The target is a LuxR family transcriptional regulator from Cyanophyceae, possibly a single domain of it, with this sequence: MISITNTLPTTAVESPELNNANFKIKQLDFLQKVIEGLQDGILILTEIGEIVHANASAKSICSQISQGISQANFVPPVIWHHCKSLIDWSLFPNQHIILSDEIVLNKLNIFRLRVRWLDVDTLQRPCLLVTIENKCETLKNVAIAEVKKYDLTPREAEIWLLYRFNYSYKEIALQLYISLNTVKKHMKNIHAKRQANLHSEN

Its site comprises helical residues from H81 to W89, loop residues L91, F92, I97 and I98, and strand residues L99 to E102, R112 and R114.

The starting binder is this nanobody: QVQLQESGGGLVQAGGSLRLSCAGSGRFSDLNDNAWFRQAPGKEREFVSSIDTGYGIIVYRDSVKGRFTIARDNAANAVYLQMNSLKPEDTAVYYCAAKRSYSKEKYWGQGTQVTVSS

In silico complex, binder last:
């Protein structure tokens, strides 16, 4: 039953092990793209704080927390200190313990950290899984949808976002480096566009 | 040379509140990382919350986040755990612990019983 035909190029090309390897490579690429597309930040860290993996959202959040100052292979210190608390207070690695806290950057960015142990066979040591949720993301998404719905200009969109997050006109002016009168003018235009939109939704 | 003593435990109805206190003596002022653990009968001792005053970091077990608040009073050499919206599942002996930041050496109290009745 073993035959020289097992060495044929066609048999080698159609080998189940080769086809399974190609399928697994496609699956891994798809799963990585899904992880990259998540709103929540995903970080996998070593026990010394080196980044094993960070999705796009995590990279963006870490950059915001560091104010653009980043060490490419290491997590921002404020995140690391939360992870270190899990490490230091673990009496035994307990993969069911999830520690959480909040990092408040501003009214638009309130991050909920969740930290837990993660066992990754290929690393031969336990890792930390950190998930980072922006608690403000739902309201941001609503505000972004309103920008499109009301056909707001880019400047109106910036003002509207801050207004929806309860910034005063004075605070908006300070944040955007514009006058209070300019904010008032833009808000007047925004409300006019909003009212026109409400009338058309009969 | 540190001694820790918990107090404030007791019996409380579900939905109620308790405040636990942990008094530290000796070189307690050197121990800037403090935690509360709890242990129900037949279960492993589990982390509840910690406060590291050296780095300003407060951490909670996810199941108690929003219900429990940890605080440290350096002048009183004390750590507190305010427990609100208590559930029968919170019934346990609560232990205070202290250490230096990033140290492995931990000091433990003797525990105080918290019982939450339904």
């Amino acid at each position: 039953m073993i035959s020289i035909t097992n060495t044929l190029p066609t048999t080698a090309v159609e080998s189940p092990e080769l086809n399974n390897a190609n399928f697994k490579i496609k699956q891994l690429d798809f799963l990585q793209k899904v992880i990259e597309g998540l709103q929540d930040g995903i970080l996998i860290l070593t026990e010394i704080g080196e980044i094993v993996h960070a999705n796009a959202s995590a990279k963006s959040i870490c950059s915001q927390i560091s104010q653009g100052i980043s060490q490419a292979n290491f997590v921002p210190p404020v995140i690391w200190h939360h992870c270190k608390s899990l490490i230091d207070w673990s009496l035994f690695p307990n993969q069911h313990i999830i520690l959480s806290d909040e990092i408040v950057l501003n009214k638009l960015n309130i991050f909920r950290l969740r930290v837990r142990w993660l066992d990754v066979d290929t690393l031969q040591r336990p890792c930390l899984l950190v998930t980072i949720e922006n608690k403000c993301e739902t309201l941001k998404n609503v505000a972004i949808a309103e920008v499109k719905k009301y056909d707001l200009t880019p400047r109106e969109a910036e003002i509207w976002l801050l207004y929806r997050f309860n910034y005063s006109y004075k605070e908006i002016a300070l944040q955007l480096y514009i006058s209070l009168n300019t904010v008032k003018k833009h808000m007047k235009n925004i409300h006019a566009k909003r009212q026109a939109n409400l009338h058309s939704e009969n | 040379q540190v001694q820790l003593q918990e107090s404030g435990g007791g019996l409380v109805q579900a939905g109620g509140s308790l405040r636990l206190s942990c008094a530290g003596s000796g070189r307690f002022s050197d121990l800037n990382d403090n935690a509360w653990f709890r242990q129900a009968p037949g279960k492993e001792r589990e982390f509840v919350s910690s406060i590291d005053t050296g780095y300003g970091i407060i951490v909670y077990r996810d199941s108690v986040k929003g219900r429990f608040t940890i605080a440290r009073d350096n002048a009183a050499n004390a750590v507190y755990l305010q427990m609100n919206s208590l559930k029968p599942e919170d019934t346990a002996v609560y232990y205070c612990a202290a250490k230096r930041s990033y140290s492995k050496e931990k000091y433990w109290g003797q525990g105080t019983q918290v019982t939450v009745s339904s």

Numbering is sequential along each chain, without an antibody scheme. All structures and binding outcomes here come from computation, not measurement. In the starting complex, binder CDR and framework residues surround target W89, CDR2 lies against target H81 and H82, and the framework meets the target's strands. Each variant is built on and compared with the working design, the best so far.

G54V+I58T scores below the starting design. Binder G54 has no lasting target contact, and I58 only grazes target H82 and D101. The variant has no reliable pose, and these sparse contacts do not explain the loss.

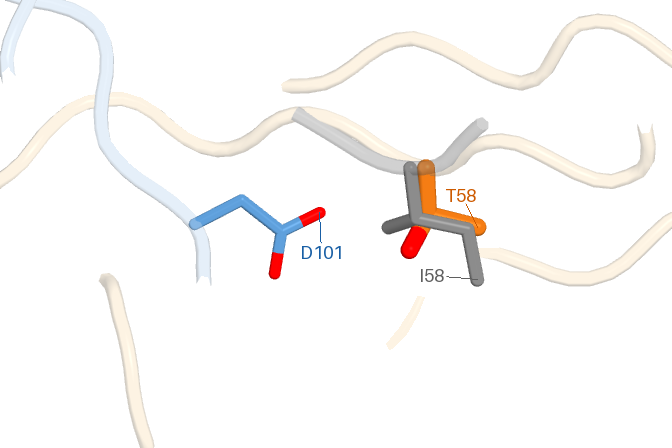
Binder I58T is shown near target D101, with the old side chain gray, the new one orange and target residues blue. Dashes in these pictures mark polar contacts in a single prediction; only those that persist from model to model count as bonds in the text.

D33I+S50Y comes out far behind in the prediction. Binder D33 and S50 both lie against target W89, and D33 hydrogen-bonds to it. Isoleucine cannot make that bond and tyrosine may crowd the ring, although the variant cannot be placed with confidence.

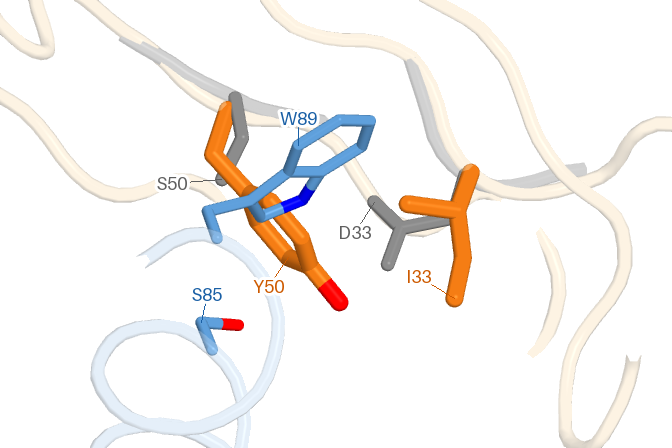
Binder D33I and S50Y are overlaid on the earlier pose beside target S85 and W89.

I57V+R100E scores above the starting design and becomes the working design. Binder V57 keeps isoleucine's packing against target H81 and H82 with one carbon fewer, while binder position 100 makes no stable contact as either residue. The contacts neither explain the gain nor assign it to one substitution.

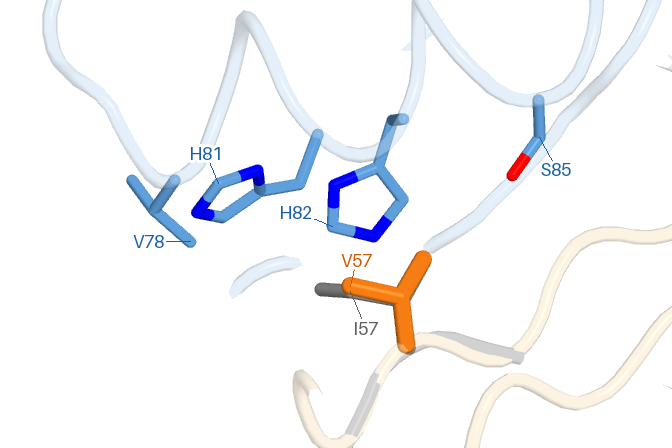
Binder I57V appears with target V78, H81, H82 and S85.

A97R+Y102L falls far below the working design. Binder A97 sits against target W89, where a long, charged arginine probably lacks room. Binder Y102 touches target K84 and hydrogen-bonds to H81, a bond leucine cannot supply. No dependable pose emerges.

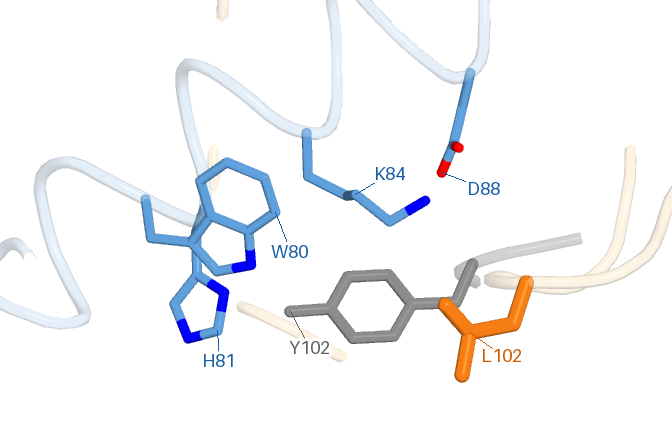
Binder Y102L is laid onto the earlier pose near target W80, H81, K84 and D88.

V59L+A97P also scores far lower. Binder V59 fits against target H82, S85 and L99, and leucine may be too long there. Proline at binder position 97 removes a backbone NH and could distort the segment beside target W89. The variant's placement is uncertain.

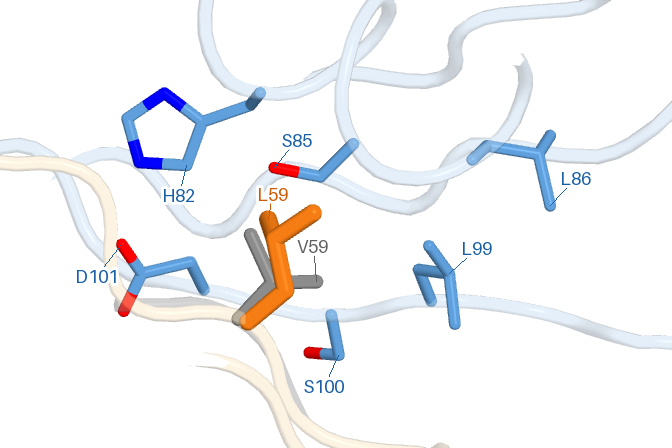
Binder V59L, superimposed on the earlier pose, is shown among target residues including H82, S85 and L99.

With D33V+V57S, the design comes out far behind. Valine cannot replace binder D33's hydrogen bond to target W89, and serine offers target H81 and H82 less nonpolar surface than binder V57. Either loss could matter, but there is no trustworthy pose to inspect.

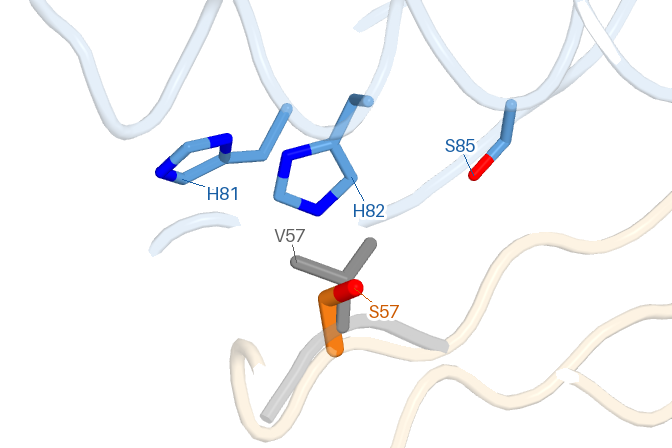
Binder V57S is overlaid on the earlier pose with target H81, H82 and S85.

K99Q+K106I scores far below the working design. Both binder lysines lie against target W89; K99 forms a salt bridge with target D88, and K106 hydrogen-bonds to its backbone. The variant has no convincing pose, plausibly because both positive groups near this acidic residue are gone.

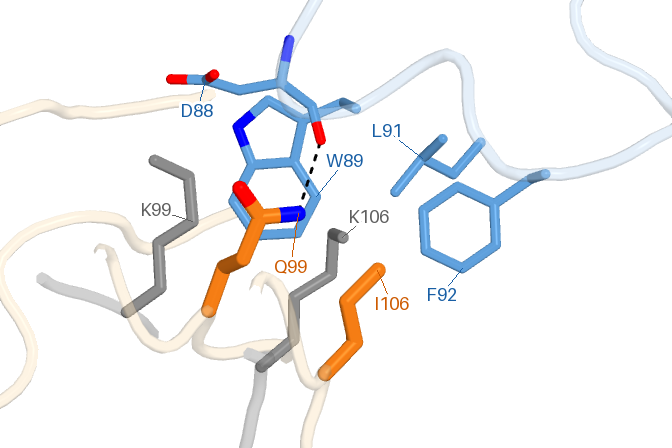
Binder K99Q and K106I appear with target D88, W89, L91 and F92.

N34I+K106V likewise lands far behind. Binder N34 only brushes target W89, whereas K106 contacts target W89 and L91 and bonds to the D88 backbone. A short valine cannot form that bond and probably loses packing, though the new arrangement is unresolved.

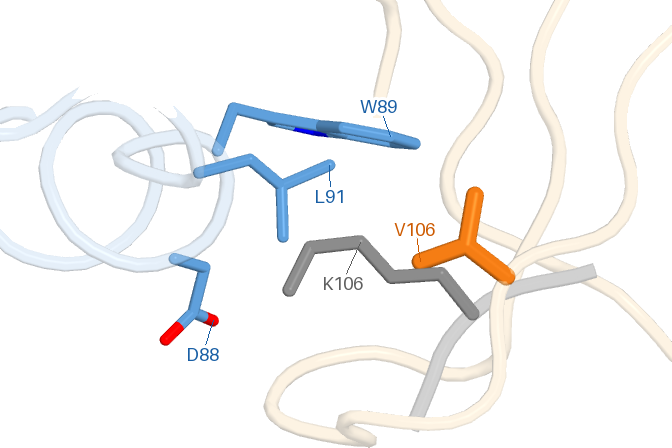
Binder K106V is shown beside target D88, W89 and L91.

D33N+Y55Q scores below the working design. Binder N33 retains the hydrogen bond to target W89 and replaces a like-charge approach to target D88 with another hydrogen bond. Binder Q55, however, hardly reaches target H81, against which the tyrosine rested. Elsewhere, binder F47 and S101 gain contacts while E44, K99 and Y102 lose some, including Y102's bond to target H81. The losses may outweigh an apparently reasonable change at position 33.

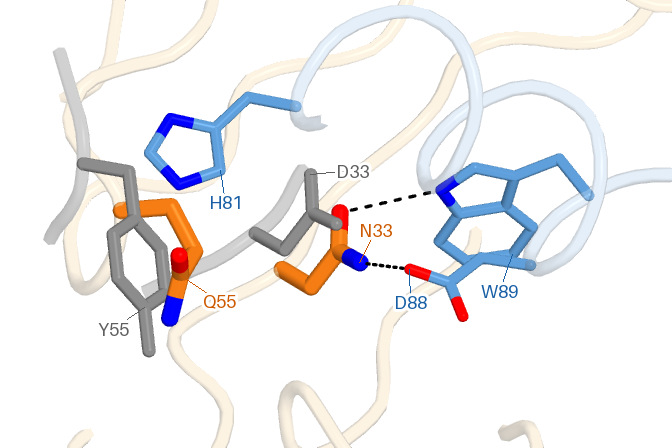
Binder D33N and Y55Q are drawn with target H81, D88 and W89.

D33W+N34M comes out far behind in the prediction. A bulky ring replaces binder D33, a small hydrogen-bonding partner of target W89, while methionine replaces the marginally involved N34. Crowding is a likely cause, but no reliable pose confirms it.

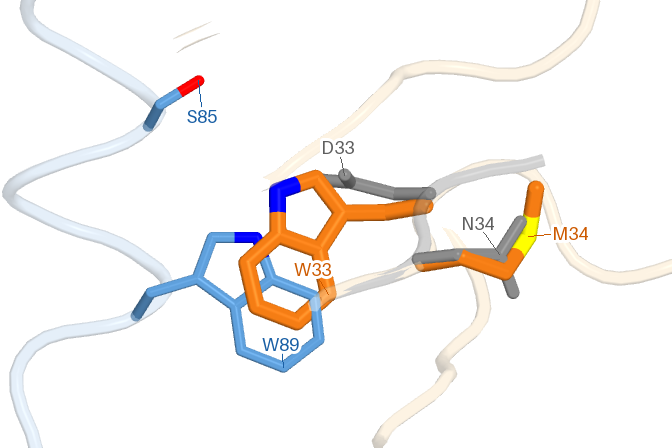
Binder D33W and N34M are laid onto the earlier pose near target S85 and W89.

A35V+K106M scores far below the working design. Valine enlarges binder A35, which already touches target W89. Methionine approaches the length of binder K106 but lacks the amine that bonds to the target D88 backbone. Both could contribute, and the variant's position remains unclear.

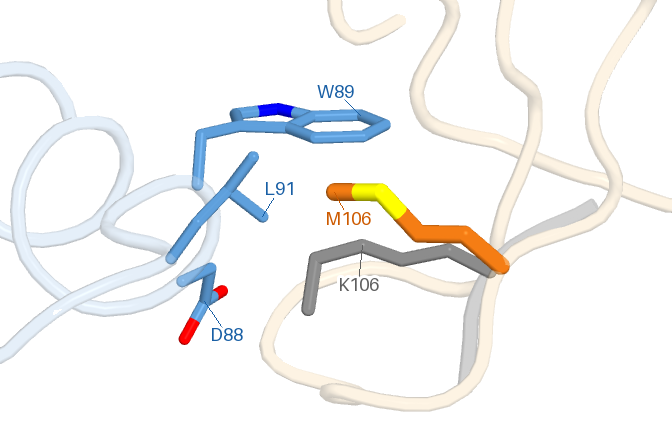
Binder K106M is superimposed on the earlier pose with target D88, W89 and L91.

A35I+K106F, at the same binder positions, also ends far behind and yields no dependable pose. Larger hydrophobic groups might seem suited to target W89 and L91, but the result suggests that close fit and polar bonding matter more here than added nonpolar surface.

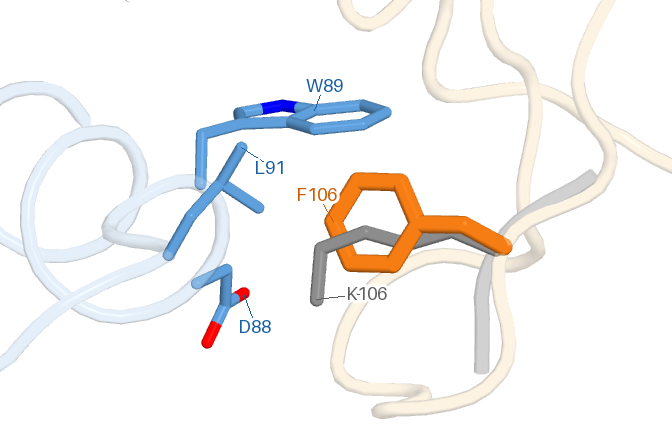
Binder K106F is overlaid on the earlier pose beside target D88, W89 and L91.

N34D+Y102D comes out ahead and is carried forward. Binder D34, like the asparagine, only skims target W89. Binder D102 exchanges tyrosine's hydrogen bond to target H81 and packing against K84 for a salt bridge with K84, although it sits near the like-charged target D88. The new charge pair may help, but its effect is not separable from that of N34D.

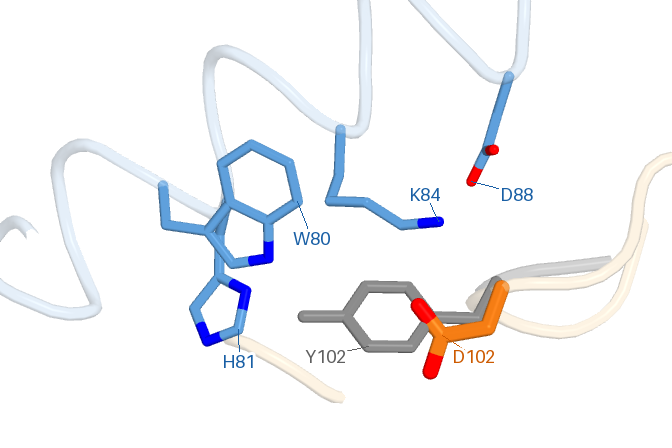
Binder Y102D is shown with target W80, H81, K84 and D88.

G54K+G56P scores above that design and replaces it. Neither binder position holds a steady target contact before or after. Binder D33 no longer approaches the like charge of target D88, while binder D102 loses its salt bridge to target K84. Reduced repulsion or a stiffer CDR2 could be responsible, but the contacts do not settle the cause.

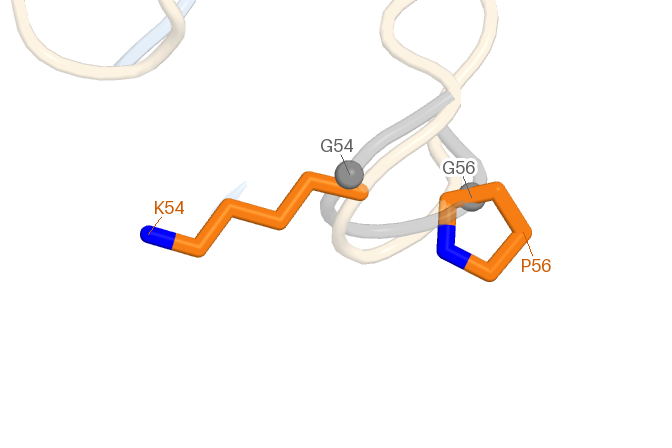
Binder G54K and G56P are shown with no target residue near enough to draw.

S50D+A97R falls far behind the new working design. Two small binder residues touching target W89 become charged, and the variant cannot be reliably placed. This second large loss involving A97R is consistent with a snug pocket that accommodates added bulk or buried charge poorly.

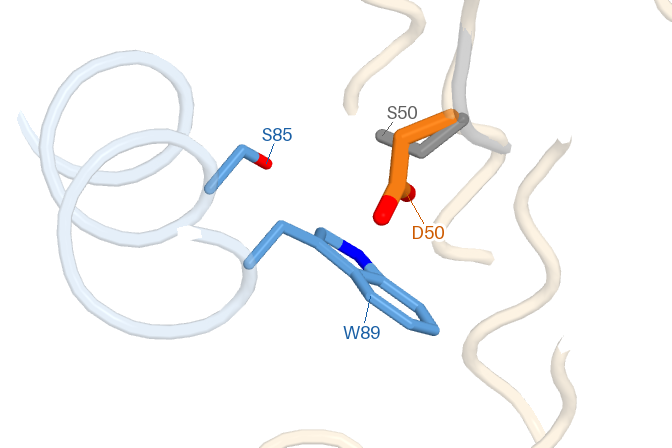
Binder S50D is laid onto the earlier pose beside target S85 and W89.

Y55E+K99R scores far lower than the working design. Binder R99 preserves the salt bridge to target D88 and the packing against D88 and W89, but binder E55 loses tyrosine's contact with target H81. Binder F37, E44 and S50 also lose their packing against target L91, F92 and W89, respectively. The missing ring, a shift caused by the larger arginine, or both may be responsible.

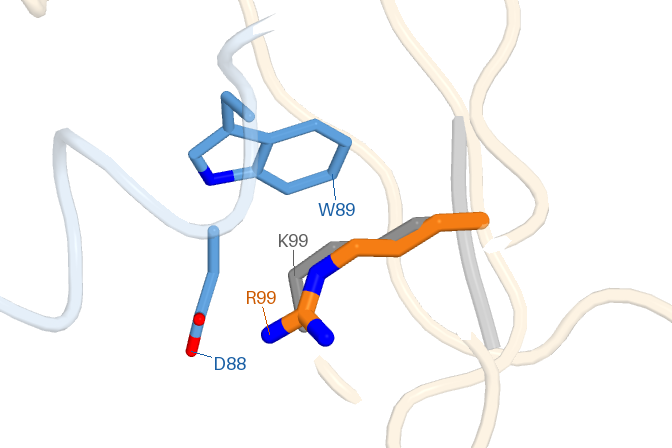
Binder K99R appears with target D88 and W89, with the old binder overlaid on the new pose.

D33M+V57H comes out far behind in the prediction. Binder H57 still lies against target H81 and H82 and adds hydrogen bonds to target S85 and the H81 backbone. Binder M33 touches target D88 and W89 but lacks aspartate's bond to W89. Among other shifts, binder K99 stops packing against target D88, and binder K106 loses its bond to that residue's backbone. The new bonds apparently do not offset these losses.

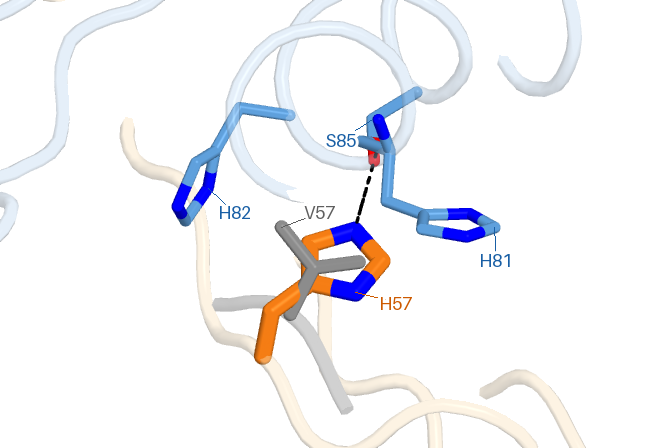
Binder V57H is drawn with target H81, H82 and S85.

The best design overall carries N34D+G54K+G56P+I57V+R100E+Y102D. It scores far above the start, and its interface is predicted with moderate confidence.

Its sequence is: QVQLQESGGGLVQAGGSLRLSCAGSGRFSDLNDDAWFRQAPGKEREFVSSIDTKYPVIVYRDSVKGRFTIARDNAANAVYLQMNSLKPEDTAVYYCAAKESDSKEKYWGQGTQVTVSS

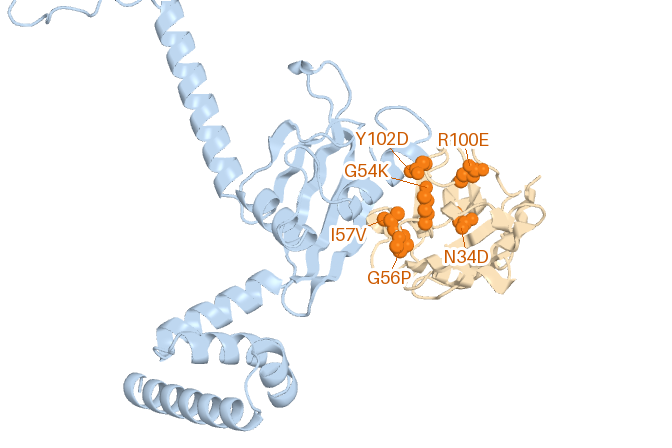
The whole final complex shows the target in pale blue and the binder in pale orange, with side chains that differ from the start as orange spheres.

The predictions favor a binder that closely encloses target W89, using small side chains at binder positions 35, 50 and 97, aromatic F37 and F47, and a compact hydrogen-bonding residue at 33. They also favor binder lysines at 99 and 106, which lie along target W89 while engaging D88. Near target H81 and H82, the preferred binder has an aromatic residue at 55 and modest aliphatic ones at 57 and 59.

Framework contacts, untested by substitution, complete the modelled interface. Binder F37, R45 and W108 cover target L91, and binder Y60 and D62 make backbone hydrogen bonds with target S100 and I98. Salt bridges join binder D62 to target R112 and R114, and binder K65 to target D101.

Because every variant pairs two substitutions, these preferences remain inferences. Predicted gains come with conservative or peripheral changes, and the predictions favor avoiding extra bulk around target W89, hydrophobic replacements for its polar partners, and loss of the binder's Y55 ring against target H81.